# Fitting a nanobody to the molybdopterin synthase sulfur carrier subunit

We start with a nanobody that lays CDR2 against the strands and an adjoining loop of its target, the molybdopterin synthase sulfur carrier subunit. CDR1, CDR3 and the framework gather around the target's C-terminal tail.

Target sequence: MKRLTVKWFAAYRDATGVTEESVETAAATTADLFAEMTERHPALGGYRRALVAINNEMKDWAAGIGDGDEVLFFPPVAGG

Starting nanobody: QVQLVEYGGGSVQAGGYLRLSCVASGSTISDYYFGWYRQAPGKERELVASIYSDGYTVYADSVKGRFTISRDNAKNTVYLQMNSLKPEDTAVYYCAAEDDYNPDDHYWGQGTQVTVSS

Numbering is sequential along each chain, with no antibody scheme. The binder's Y52 and V58 cover a hydrophobic patch around target F74, its Y33 and Y37 meet target V77 in the tail, and its D100 reaches R13 on a target helix.

All structures, and all gains or losses in binding, are computed and have not been measured. Each round mutates the template, our best binder so far.

## Round 1: Positions 57 and 58

T57 makes a backbone hydrogen bond to target N56, and V58 rests against target A53, M58 and F74. Does T to N at position 57, with V to R at position 58, improve complementarity?

Prediction: No, binding worsens greatly.

No reliable pose emerges. Arginine probably suits this hydrophobic patch poorly, though either mutation could be responsible.

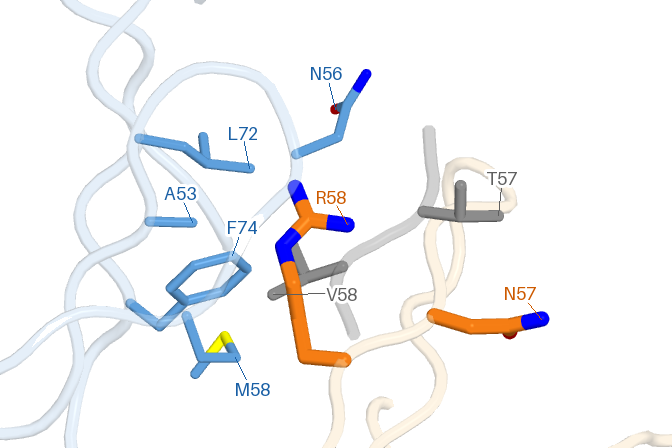
T to N at 57 and V to R at 58 (old side chains gray, new orange), with target A53, N56, M58 and F74 in blue. Throughout, dashed lines are the polar contacts of just the one model drawn; the text follows the consensus of the predictions, so the two can differ.

## Round 2: Position 56

Y56 touches target K7, F9, E70 and L72, and hydrogen-bonds to target N56 and E70. We need a binder at least as good as the template. Does Y to F at position 56 clear that bar?

Prediction: No, it falls short.

The variant's placement is uncertain. Perhaps a bulky ring beside these polar residues is worthwhile only with its hydroxyl.

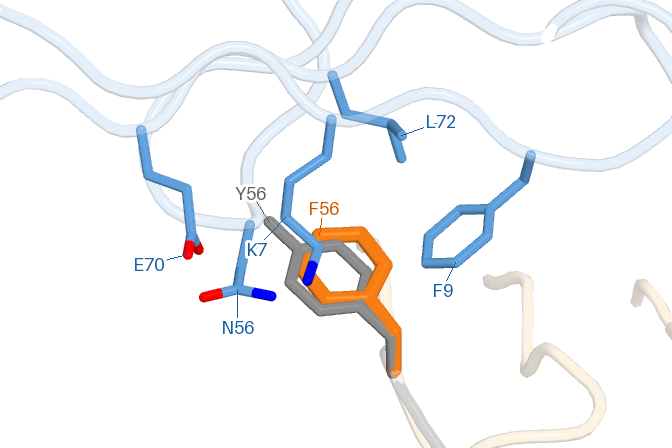
Y to F at 56, overlaid on the earlier pose near target K7, N56 and E70.

## Round 3: Positions 96 and 98

A96 touches target V77, and E98 hydrogen-bonds to the backbone of target A78. Does A to M at position 96, with E to M at position 98, weaken binding?

Prediction: Yes, it does.

The new contacts are unresolved. Methionine cannot replace glutamate's hydrogen bond well, and added bulk may crowd the tail.

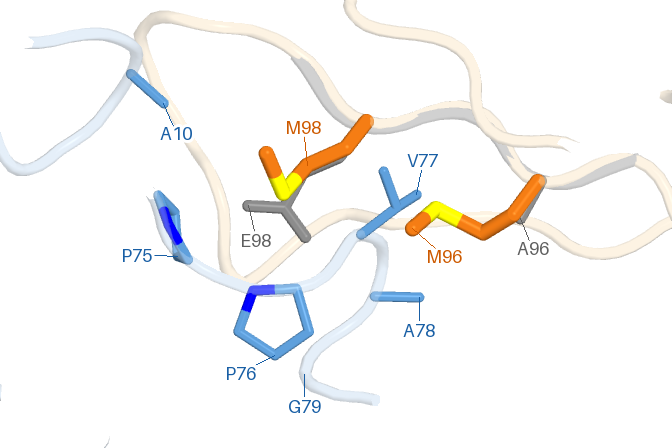
A to M at 96 and E to M at 98, overlaid on the earlier pose near target V77 and A78.

## Round 4: Position 100

D100 forms a salt bridge with target R13. Does D to F at position 100 give better affinity than the template has?

Prediction: No, much poorer affinity.

No dependable complex appears, plausibly because phenylalanine offers arginine no opposing charge.

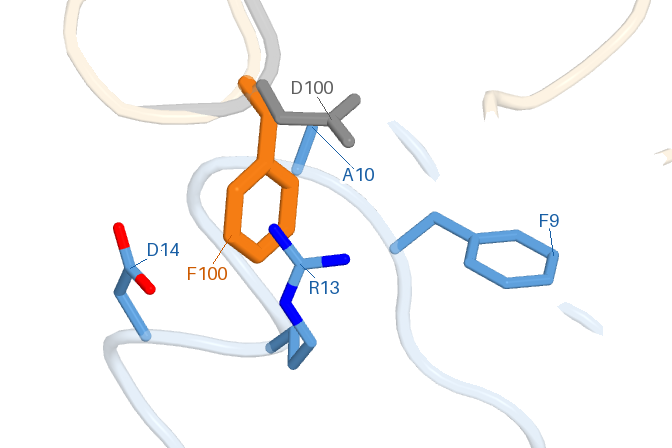
D to F at 100, overlaid on the earlier pose near target A10 and R13.

## Round 5: Positions 33 and 52

Y33 contacts target A10 and V77, while Y52 lies against target F9 and F74. Is complex formation favoured or disfavoured by Y to F at position 33 with Y to R at position 52?

Prediction: Strongly disfavoured.

The pose is uncertain. A likely cost is replacing an aromatic ring with a charge beside two phenylalanines.

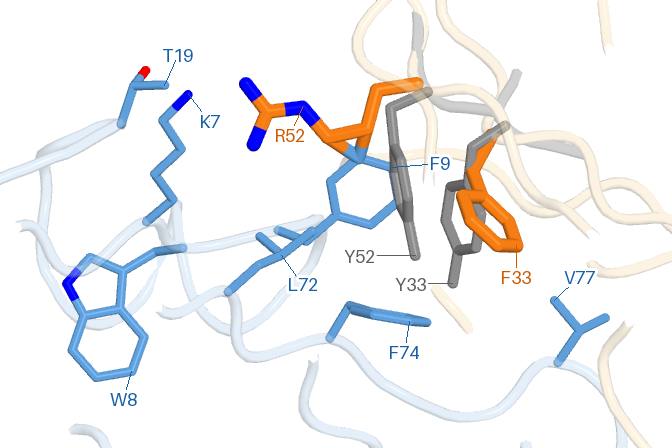
Y to F at 33 and Y to R at 52, with target F9, F74 and V77.

## Round 6: Positions 52 and 56

Y52 and Y56 both touch target F9, and also reach target F74 and L72, respectively. Does Y to R at position 52, with Y to G at position 56, improve the fit?

Prediction: No, binding worsens sharply.

The binder cannot be placed reliably. Removing both rings probably uncovers the target's hydrophobic strands, and glycine may loosen CDR2.

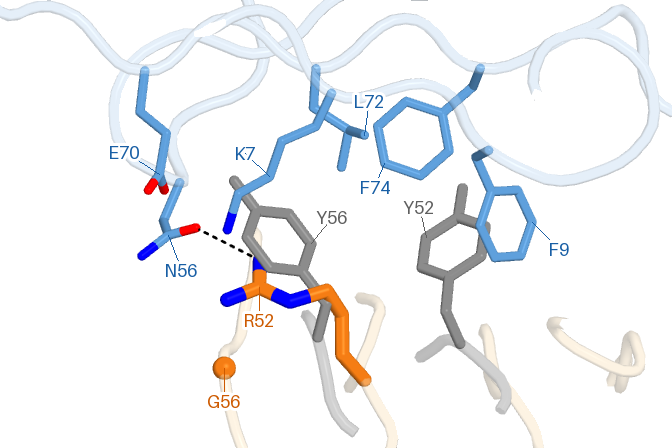
Y to R at 52 and Y to G at 56, with target F9, L72 and F74.

## Round 7: Positions 56 and 57

Y56 spans target K7, F9, E70 and L72, and both it and T57 hydrogen-bond to target N56. Does Y to T at position 56, with T to A at position 57, at least match the template?

Prediction: Yes, and surpasses it.

T56 touches only target F9, A57 keeps the backbone bond, and binder Y37 and W108 gain contact with target G80. Smaller side chains may let the binder settle better, so the tyrosine's hydrogen bonds appear dispensable. Both mutations enter the template.

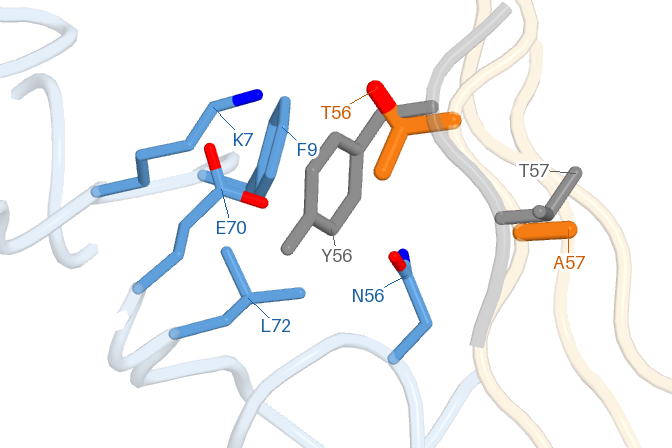
Y to T at 56 and T to A at 57, with target F9 and N56.

## Round 8: Position 106

H106 sits against target A78. Does H to R at position 106 weaken binding?

Prediction: Yes, severely.

Without a trustworthy pose, we can only suppose that long, charged arginine fits beside the tail less well than a compact ring.

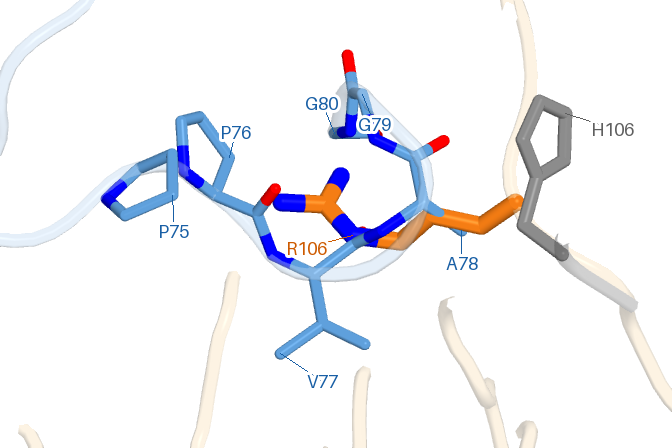
H to R at 106, overlaid on the earlier pose near target V77 and A78.

## Round 9: Positions 59 and 97

Y59 pairs backbone to backbone with target N56 and M58, while A97 grazes target V77 and A78. Does Y to I at position 59, with A to Q at position 97, raise affinity?

Prediction: No, affinity is far poorer.

No clear arrangement emerges. Either side chain might disturb the binder's local shape, on which backbone pairing depends.

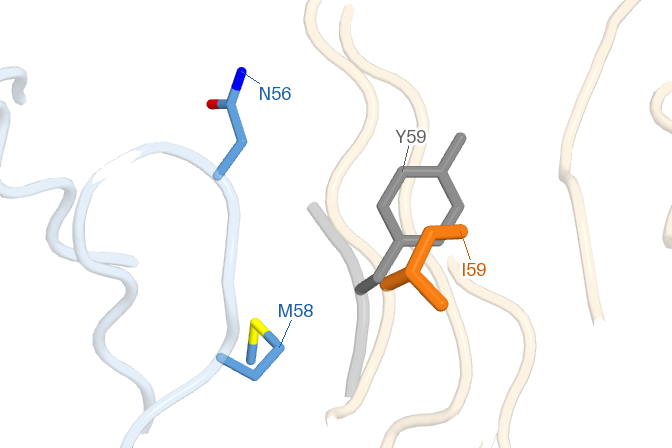
Y to I at 59, with target N56 and M58.

## Round 10: Position 52

Y52 lies against target F9 and F74. Does Y to F at position 52 favour or disfavour the complex?

Prediction: The complex is favoured.

F52 keeps both contacts, binder L47 reaches target F74, and binder Y33 hydrogen-bonds to the backbone of target P75. This nonpolar patch probably prefers a ring with no hydroxyl to bury. F52 joins the template.

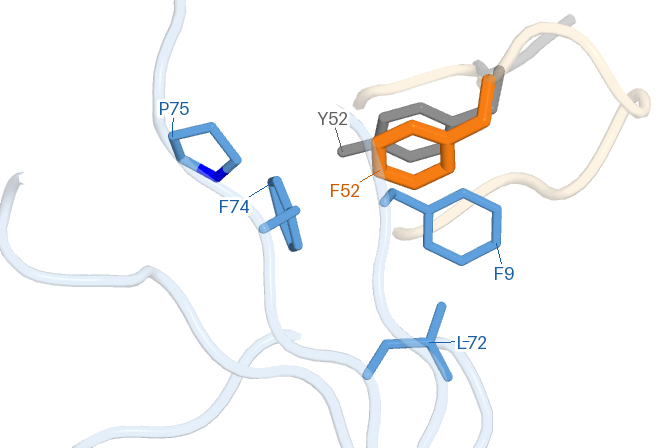
Y to F at 52, with target F9, F74 and P75.

## Round 11: Position 98

E98 touches target V77 and hydrogen-bonds to the backbone of target A78. Does E to N at position 98 improve complementarity?

Prediction: No, binding worsens.

N98 retains both interactions, but binder Y33 and R45 lose their bonds to target P75 and G80. The shorter, neutral side chain may shift the tail.

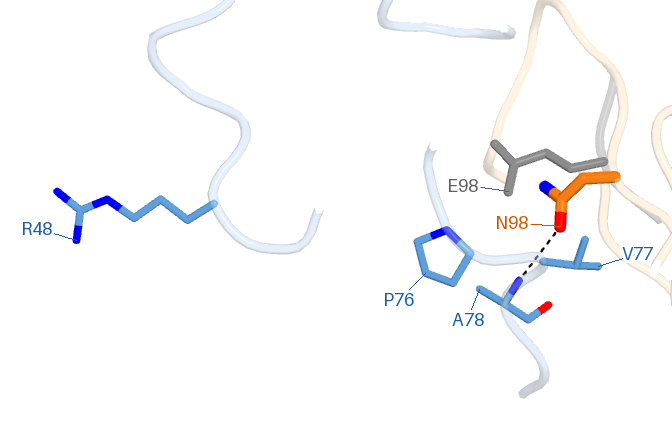
E to N at 98, with target R48, V77 and A78.

## Round 12: Position 54

D54 only brushes target F9. Does D to Y at position 54 keep the binder at least level with the template?

Prediction: No, it falls far short.

Y54 now presses against target F9, but binder A57 loses its backbone bond to target N56. The added ring may pull CDR2 out of alignment.

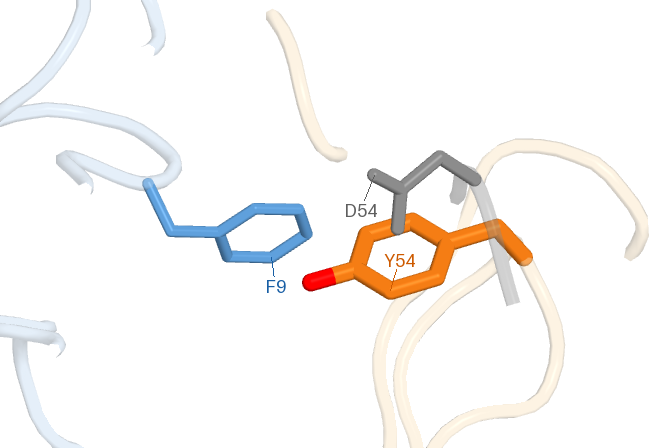
D to Y at 54, with target F9.

## Round 13: Positions 56 and 101

T56 contacts target F9, while Y101 skims target R13 and D14. Does T to A at position 56, with Y to F at position 101, weaken binding?

Prediction: Yes, it does.

F101 leans on target R13, but A56 has no lasting contact, and binder A57 loses its bond to target N56. Looser CDR2 seating may be responsible, though neither mutation is tested alone.

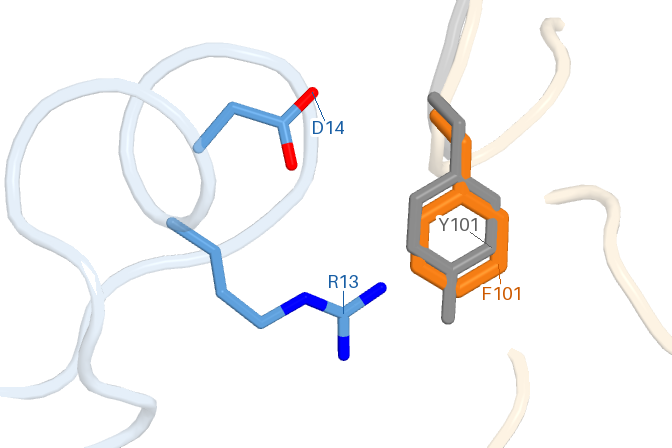
Y to F at 101, with target R13 and D14.

## Round 14: Positions 52 and 100

F52 covers target F9 and F74, and D100 pairs with target R13. Does F to M at position 52, with D to W at position 100, give better affinity?

Prediction: No, far poorer affinity.

The binding geometry is unresolved. Giving up the ring at 52, the charge at 100, or both could explain the loss.

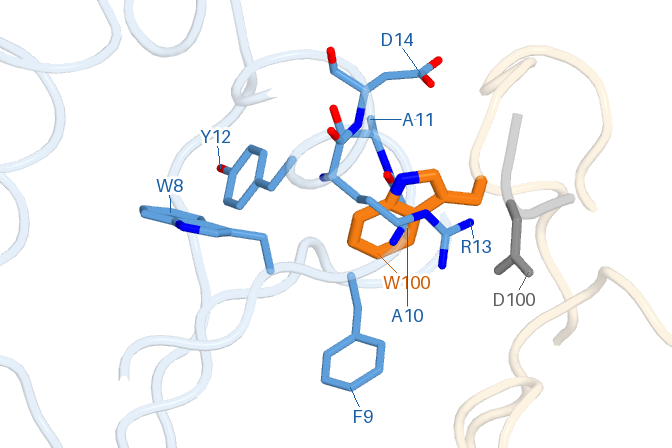
D to W at 100, overlaid on the earlier pose near target R13 and D14.

## Round 15: Positions 57 and 97

A57 bonds through its backbone to target N56, and A97 scarcely reaches target V77. Is association favoured or disfavoured by A to Y at position 57 with A to L at position 97?

Prediction: Disfavoured.

Y57 keeps the bond and adds contact with target N56, while L97 stays peripheral. Binder K64 trades a hydrogen bond to target N55 for a salt bridge with target E57. These contacts do not explain the decline.

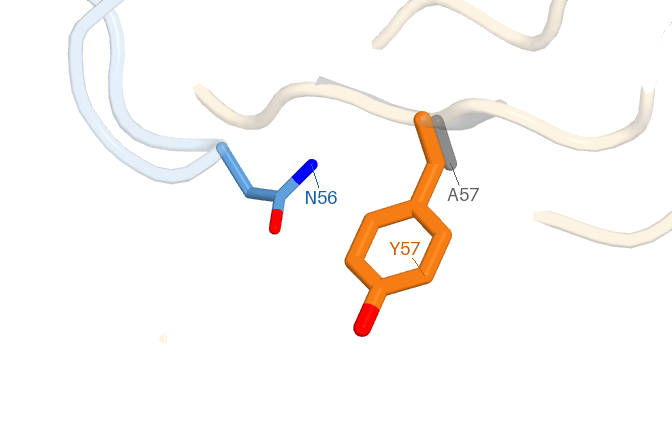
A to Y at 57, with target N56.

## Round 16: Positions 33 and 107

Y33 touches target A10 and V77 and hydrogen-bonds to the backbone of target P75. Y107 hardly meets target V77. Does Y to F at position 33, with Y to W at position 107, improve complementarity?

Prediction: Yes, binding improves.

F33 nestles against target A10, P75 and V77, while W107 makes no persistent contact. Nonpolar packing may outweigh the lost bond, although W107 could help indirectly. Both mutations enter the template.

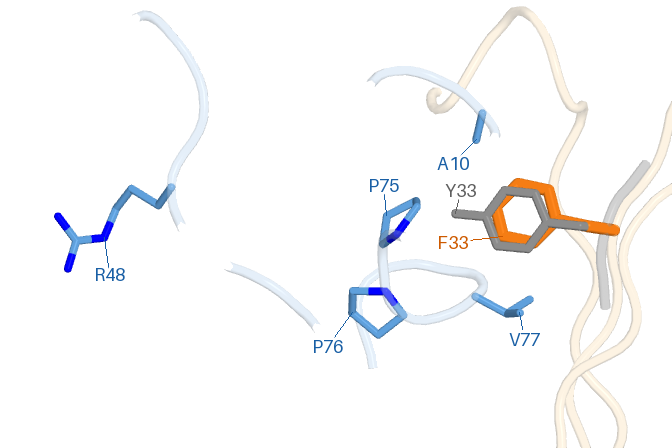
Y to F at 33, with target A10, P75 and V77.

## Round 17: Positions 35 and 101

G35 lies just within reach of target V77, and Y101 rests on target R13. Does G to W at position 35, with Y to D at position 101, meet the template's standard?

Prediction: No, it falls far below.

W35 contacts target V77 and D101 forms a salt bridge with target R13, yet binder F33, Y37 and E98 each lose an interaction with the tail. Tryptophan's bulk may displace it.

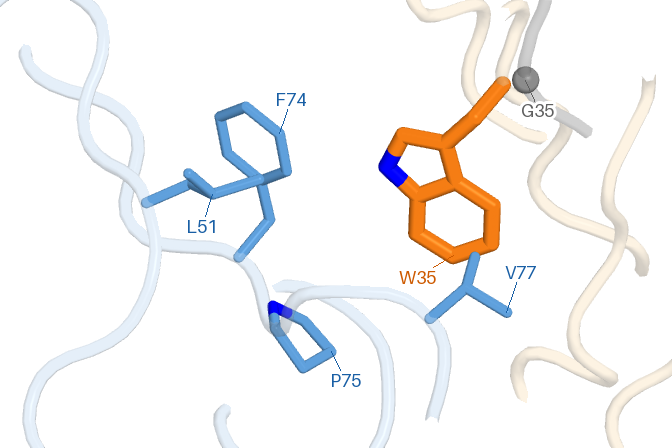
G to W at 35, with target F74, P75 and V77.

## What the target wants

The best design comes from round 16 and is predicted to bind far better than the start. It carries F33, F52, T56, A57 and W107.

Final nanobody: QVQLVEYGGGSVQAGGYLRLSCVASGSTISDYFFGWYRQAPGKERELVASIFSDGTAVYADSVKGRFTISRDNAKNTVYLQMNSLKPEDTAVYYCAAEDDYNPDDHWWGQGTQVTVSS

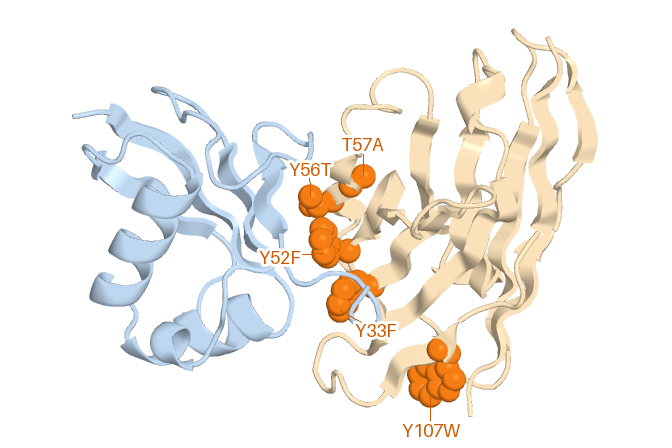
The final complex, with the target pale blue, the binder pale orange and the mutated side chains as orange spheres.

The predictions favour nonpolar side chains on the target's hydrophobic surfaces: binder F52 against target F9 and F74, V58 alongside it, and binder F33 against target A10, P75 and V77. They also favour the binder's small T56 and A57, with the backbones of 57 and 59 bonded to the target's N56 to M58 loop. Among the retained mutations, only F52 is tested alone.

Elsewhere, the modelled interface prefers an acidic D100 facing target R13, and a tail held by binder Y37, E98, H106 and W108. The predictions argue against arginine at binder position 106 and aromatic rings at 54 or 100. Less directly, through paired mutations, they discourage arginine at 52 or 58 and extra bulk at 35, 96 or 97. A new contact seems a poor trade when it disturbs the backbone pairing or unseats the tail.